# Changing a minibinder against a bacterial DUF4276 family protein

The starting design is a 64-residue minibinder that rests two helices against its target, a bacterial DUF4276 family protein. Every structure and binding outcome here is computed, with no affinity measurement behind it.

Target sequence: MVFILAGLFTEGRTDVRFLESIVKRTLDELAFDCKGQIETELKTIEIDKTGRGFVEQVLEASRKGKEEYGITLICLHTDADEATHQRAFETKIIPARNALNEKNEQAYCKIAVPIVPVQMTEAWMLADKELLKSEIGTNKSNSDLGIHREPETIADPKDTIKNAIRIAKENLTKQKRGKGLDISDLYQIIGQKLALSKLDRISSYQEFKNNLRDAFKQLNLLH

Starting design: MSEDEKALLEQVRKAYKSGAIDKGLSEEEFYEKSLSRAKKVYAYIPDEELKEMVKRAVKIVLAE

The predicted pose of the binder on its target:
């Protein structure tokens, strides 16, 4: 039996709530393909980010994950913030990997797996539009809600989802609207329920899964 | 067949052919190990539905 403890380091708390189940289930999907019995666990790594740039944050998350939890790989989340992941890789991921490469393997986890949603995490929430509508509690069309476009073509998917929630409520009385479903109420439940097969159509998720597969190969778990 | 069931079938087939799950196991043992792995990947699928999906996948794969 082989045990894999993966770390998860994200930009924000909402990203953790959404990604935690998805990343764990993606680990288990890859483990399904591995010879022998592989047990996976995911540990979200929290650090004090005050006064630290991204590279310094990654170094501290890697050190903490390795020394306190014994992680063997670390998933590093940052949004693309653009139509491609290019700038996030050039200014954040590659510099962080270069800095990790200089570190002692005994003190730092050096196997880093990028998670770079295009254009941001919320694009992945749009991978299953029927799930999203079900959790909002609406039967309005995707077009009426403004969620009909391909997720990665949307410049601001967070705002798109916020607007979908607003539009879903427009025909309700104040008494029936309730206190306000907010997008913050959706991250965890959608992350838990979203099928990986729906994400497989999202290019930035495919890239994450390929990066994770490469990490498994580095660990001699896949061929 | 749903997208999830197609993916699960391929996962079970791949695990069997590669020897990730031991080919020497009984059908019941192979089912139990496949189900244990599937529950981790497909936690959002109700247990009874997932059990039936795995039963079908194992039956198909062992007949190949």

The binder's Leu8, Gln11, Val12, Ala15 and Arg37 gather around Phe32 on a target helix, whose acidic Asp28, Glu29 and Asp33 also meet the binder. Elsewhere, binder Glu3 forms a salt bridge with target Arg201, binder Asp4 hydrogen-bonds to target Ser197, and binder Tyr44 lies against target Arg25 and Ala195. Each candidate is compared with the baseline, the best design so far.

## A20I/R37I

What happens when isoleucine replaces both the binder's loop residue Ala20 and Arg37 in helix 2?

Result: Predicted affinity falls sharply, and no reliable pose emerges. Ala20 touched target Asp33, while Arg37 lay against target Phe32 and hydrogen-bonded to the backbone of Phe32 and Gly36. Isoleucine's side chain cannot make those bonds, a plausible cost, though either change could be responsible.

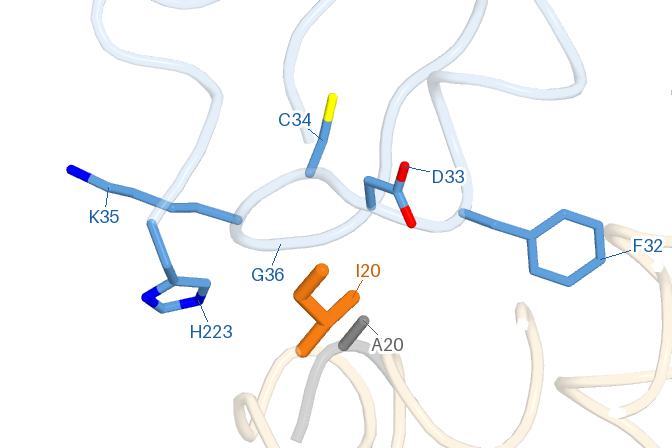
A20I near target Asp33 and Cys34, with the old side chain gray, the new one orange and target residues blue. In every panel, a dashed line is a polar contact in that particular model; a bond that most other predictions lack is treated as absent in the text.

## V41I

How does isoleucine fare in place of Val41 in the binder's helix 2?

Result: The candidate comes out far behind in the prediction. Valine sat against target Asp28 and Glu29. Isoleucine adds only one carbon, and without a dependable pose the contacts cannot explain the drop.

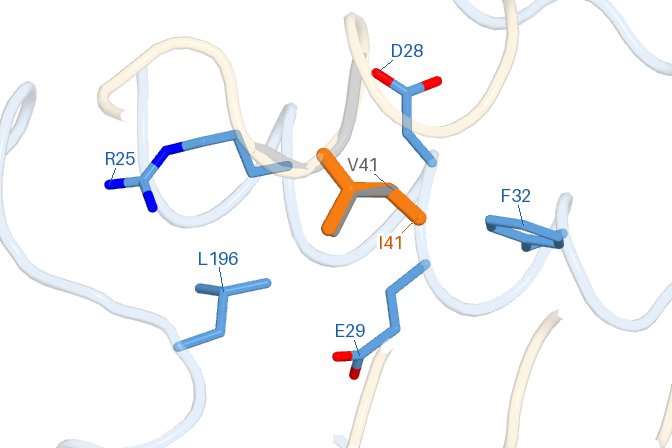
V41I overlaid on the baseline pose, near target Asp28, Glu29 and Phe32.

## Q11A/K14R

What if Gln11 becomes alanine and Lys14 becomes arginine in the binder's helix 1?

Result: This is a much poorer predicted binder, with uncertain placement. Gln11 hydrogen-bonded to target Glu29 and touched Phe32, and Lys14 formed a salt bridge with target Asp33. Alanine gives up glutamine's reach, but its effect is not isolated here.

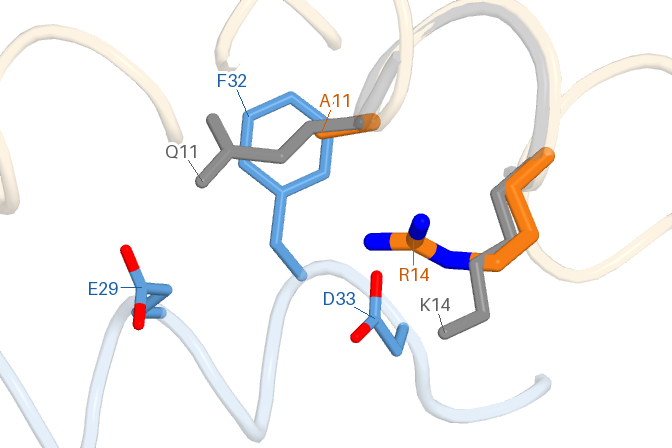
Q11A/K14R overlaid on the baseline pose, with target Glu29, Phe32 and Asp33.

## K14R

What does arginine at binder position 14 do alone?

Result: It is expected to reduce affinity greatly. Arginine keeps the positive charge that paired lysine with target Asp33, yet the complex cannot be modelled with confidence. The cause is unclear, but this change alone could account for the previous outcome.

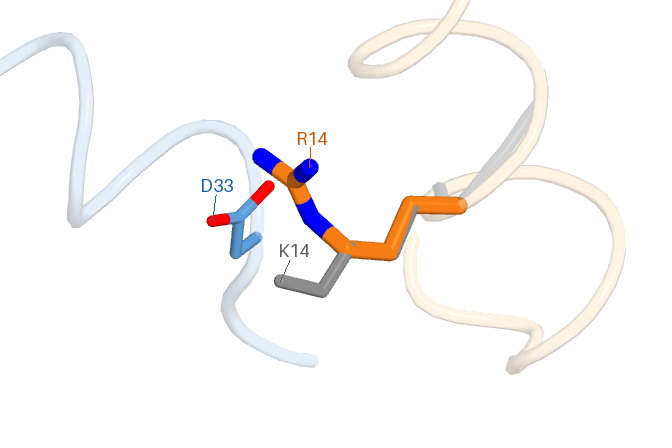
K14R superimposed on the baseline pose beside target Asp33.

## V12Q/K14R

And if K14R is paired with glutamine at Val12, also in the binder's helix 1?

Result: Predicted affinity again falls steeply, leaving no trustworthy pose. Val12 offered target Phe32 a nonpolar surface, which polar glutamine may supply less well. Because K14R alone does similar harm, V12Q cannot be judged separately.

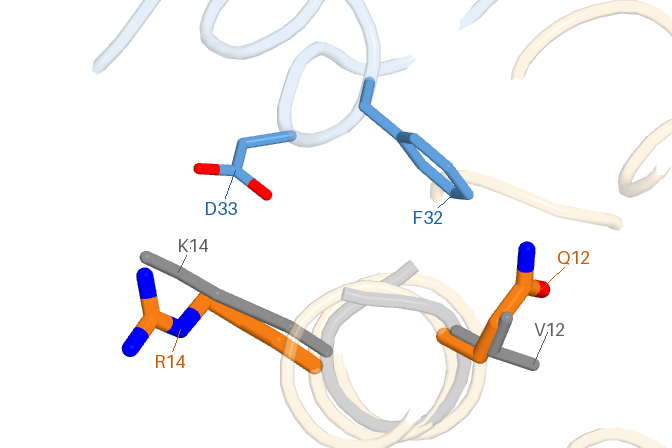
V12Q/K14R overlaid on the baseline pose, with target Phe32 and Asp33.

## V12L/A15Y

How does the binder's helix 1 take leucine at Val12 and tyrosine at Ala15?

Result: The pair lands far behind in the prediction, with its placement unresolved. Both original side chains were small and touched target Phe32. Enlarging them together may crowd that ring.

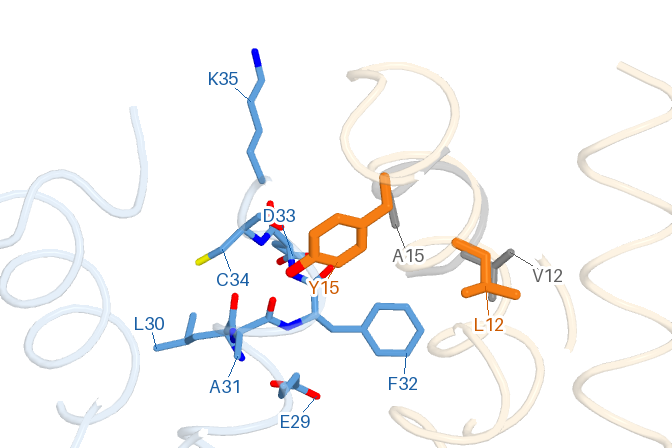
V12L/A15Y laid onto the baseline pose, along target Glu29 through Lys35.

## K40R

What follows from exchanging Lys40 for arginine in the binder's helix 2?

Result: A large fall in affinity is predicted. Lysine lay against target Asp28 and formed a salt bridge with Glu39 on a target strand. Arginine's broader charged tip may fit less well, though there is no reliable pose to check.

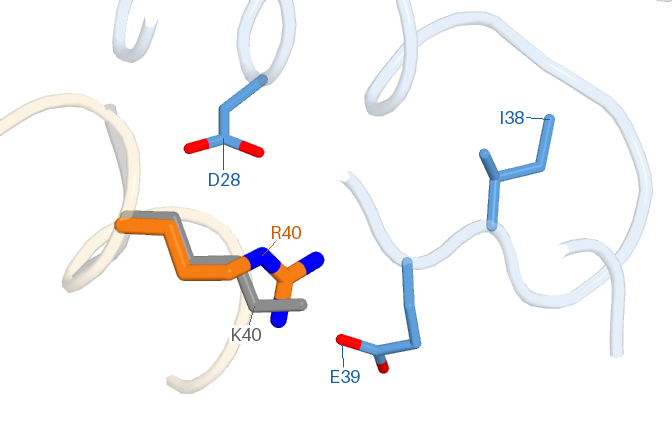
K40R overlaid on the baseline pose, near target Asp28, Ile38 and Glu39.

## Q11L

What does leucine do in place of Gln11 in the binder's helix 1?

Result: Predicted affinity rises, and Q11L enters the baseline. Leucine gives up the hydrogen bond to target Glu29 but rests against both Glu29 and Phe32. Binder Lys14 also loses its salt bridge to target Asp33. Nonpolar packing beside the aromatic ring seems to outweigh these losses.

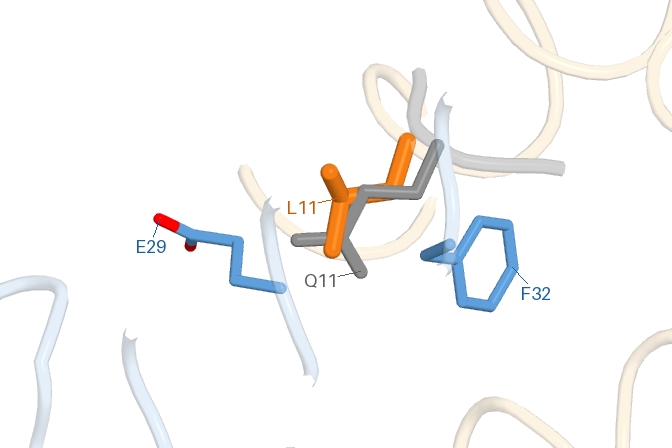
Q11L beside target Glu29 and Phe32.

## S18W/Y44E

What if the binder's Ser18, in helix 1, becomes tryptophan and its loop residue Tyr44 becomes glutamate?

Result: The candidate is a far poorer predicted binder and has no convincing pose. Ser18 only grazed target Asp33 and Lys35, while Tyr44 lay against target Arg25, Lys193 and Ala195. Losing the tyrosine ring, adding tryptophan's bulk, or both may be the cause.

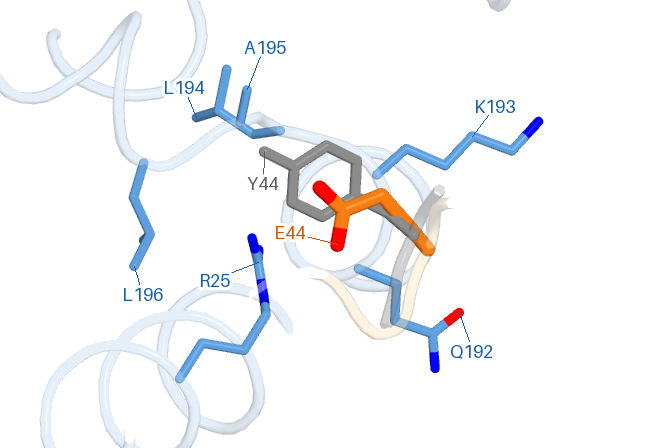
Y44E overlaid on the baseline pose, near target Arg25, Lys193 and Ala195.

## K33V/V41I

How does the binder's helix 2 respond to valine at Lys33 together with isoleucine at Val41?

Result: The pair comes out far ahead in the prediction, and both changes join the baseline. Ile41 keeps valine's contacts with target Asp28 and Glu29 and also reaches Phe32. Binder position 33 makes no lasting target contact before or after.

Elsewhere, binder Glu3 gains a salt bridge to target Lys198. Target Asp33 regains its bridge with binder Lys14 and hydrogen-bonds to binder Ser18, while binder Tyr44 leaves target Arg25. Fuller packing around Phe32 may help, but V41I alone did badly in the starting design, so any benefit apparently depends on Q11L, K33V or both.

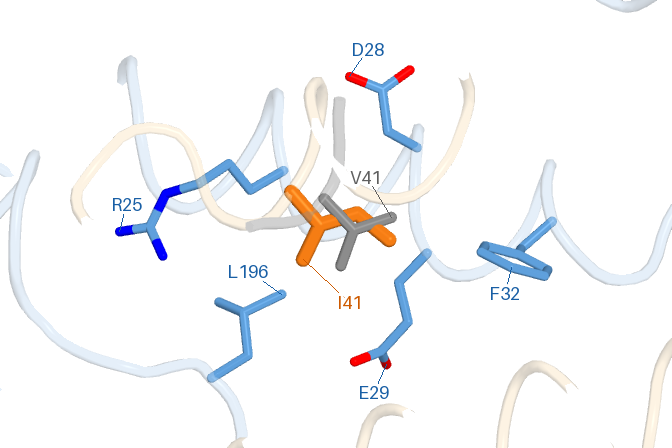
V41I with target Asp28, Glu29 and Phe32.

## S36R

What comes of putting arginine at Ser36 in the binder's helix 2?

Result: The change is expected to reduce affinity, so serine stays. Neither side chain engages the target steadily, and the contacts leave the decline unexplained.

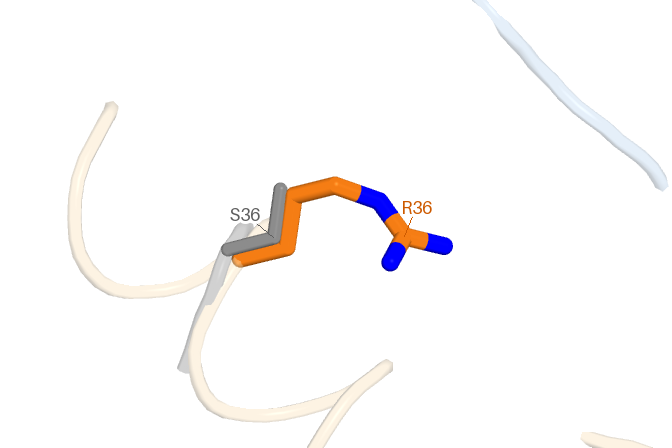
S36R, with no target residue near enough to draw.

## K14R/Y44A

What happens when the binder carries K14R along with alanine at loop residue Tyr44?

Result: Predicted affinity falls a long way. Arg14 keeps the salt bridge to target Asp33, although binder Ser18 loses its hydrogen bond there. Tyrosine leaned on target Lys193 and Ala195, whereas alanine merely brushes Gln192 and Lys193, suggesting that the missing ring matters.

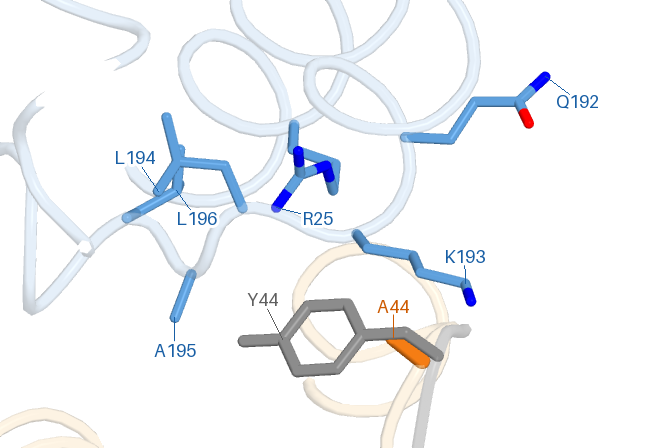
Y44A near target Gln192, Lys193 and Ala195.

## K14R

How does K14R alone fare on the current baseline?

Result: Predicted affinity is about unchanged, and lysine stays. Arginine preserves the bridge to target Asp33 and avoids lysine's closeness to the like-charged target Arg213, but binder Ser18 again loses its hydrogen bond. This points to Y44A as the main cost in the previous candidate. It also shows that a change harmful in one design can be tolerated in another.

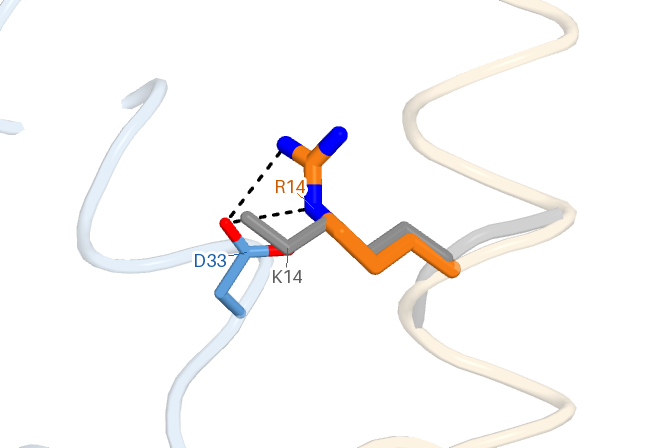
K14R beside target Asp33.

## E3G/A15Y

What if Glu3 becomes glycine and Ala15 becomes tyrosine in the binder's helix 1?

Result: This candidate finishes far behind in the prediction. Glycine loses the salt bridges to target Lys198 and Arg201 and only skims Ser197. Tyr15 still touches target Phe32, but binder Ser18 loses its hydrogen bond to target Asp33, and binder Ala20 its packing there. Lost charge pairing, a helix loosened by glycine and tyrosine's bulk could each contribute.

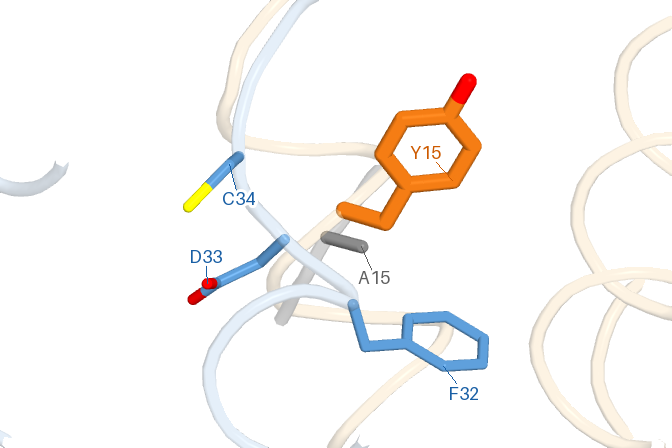
A15Y with target Phe32, Asp33 and Cys34.

## K14E

What does reversing the charge of binder Lys14 do?

Result: The prediction comes out roughly level, and the baseline holds. Glutamate trades the salt bridge with target Asp33 for a like-charge encounter. In possible compensation, the repulsion from target Arg213 disappears and binder Arg37 gains a hydrogen bond to the backbone of target Cys34.

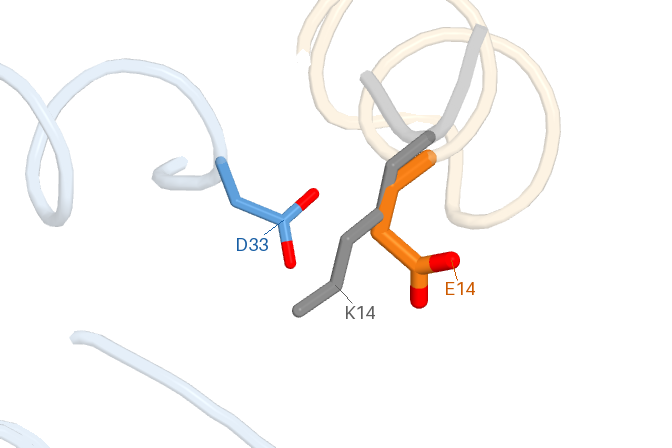
K14E beside target Asp33.

## A43T

How does threonine fare in place of the binder's loop residue Ala43?

Result: It makes a better predicted binder and is kept. Alanine had no persistent target contact, and threonine just grazes target Arg25 and Gln192. Such light contact explains little, though the branched side chain might steady the loop beside binder Tyr44.

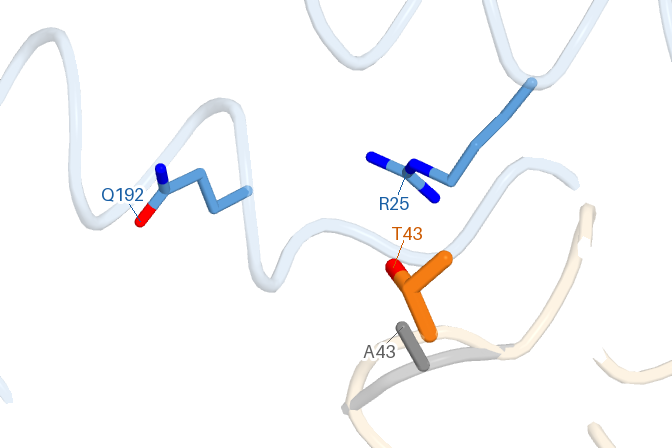
A43T near target Arg25 and Gln192.

## Q11L/K33V/V41I/A43T

The best design overall carries these four changes. It comes out far ahead of the start in the prediction, with a confidently modelled interface.

Final design: MSEDEKALLELVRKAYKSGAIDKGLSEEEFYEVSLSRAKKIYTYIPDEELKEMVKRAVKIVLAE

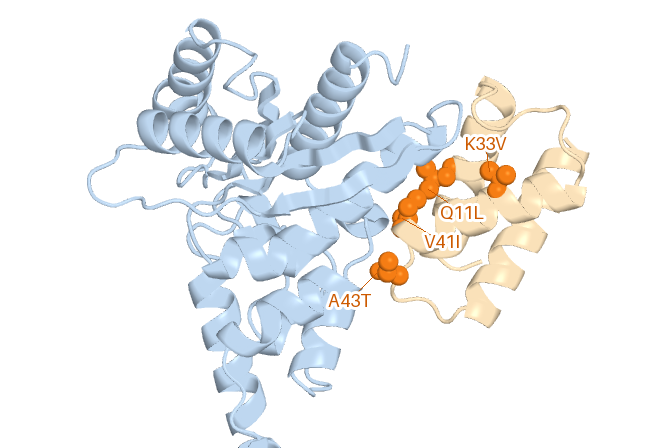
The whole final complex, with the target pale blue, the binder pale orange and side chains that differ from the start as orange spheres.

## What does this target want from a binder?

The predictions favor a close nonpolar surround for target Phe32: binder Leu11, the small Val12 and Ala15, and Ile41 when accompanied by Leu11 and Val33. Around that center, they favor keeping binder Arg37 for hydrogen bonds to the target backbone, Lys40 for target Glu39, and acidic Glu3 for target Lys198 and Arg201. Of these three, only Lys40 is tested alone. In the binder's loop, they favor Thr43 and the aromatic Tyr44, which lies against target Lys193 and Ala195.

Binder position 14 tolerates either charge once Q11L/K33V/V41I is in place, so its salt bridge appears dispensable. The predictions disfavor removing the ring at binder position 44 and placing arginine at 36 or 40. Less certainly, since the evidence comes from paired changes, they also disfavor tyrosine at 15 and larger or polar side chains at 12.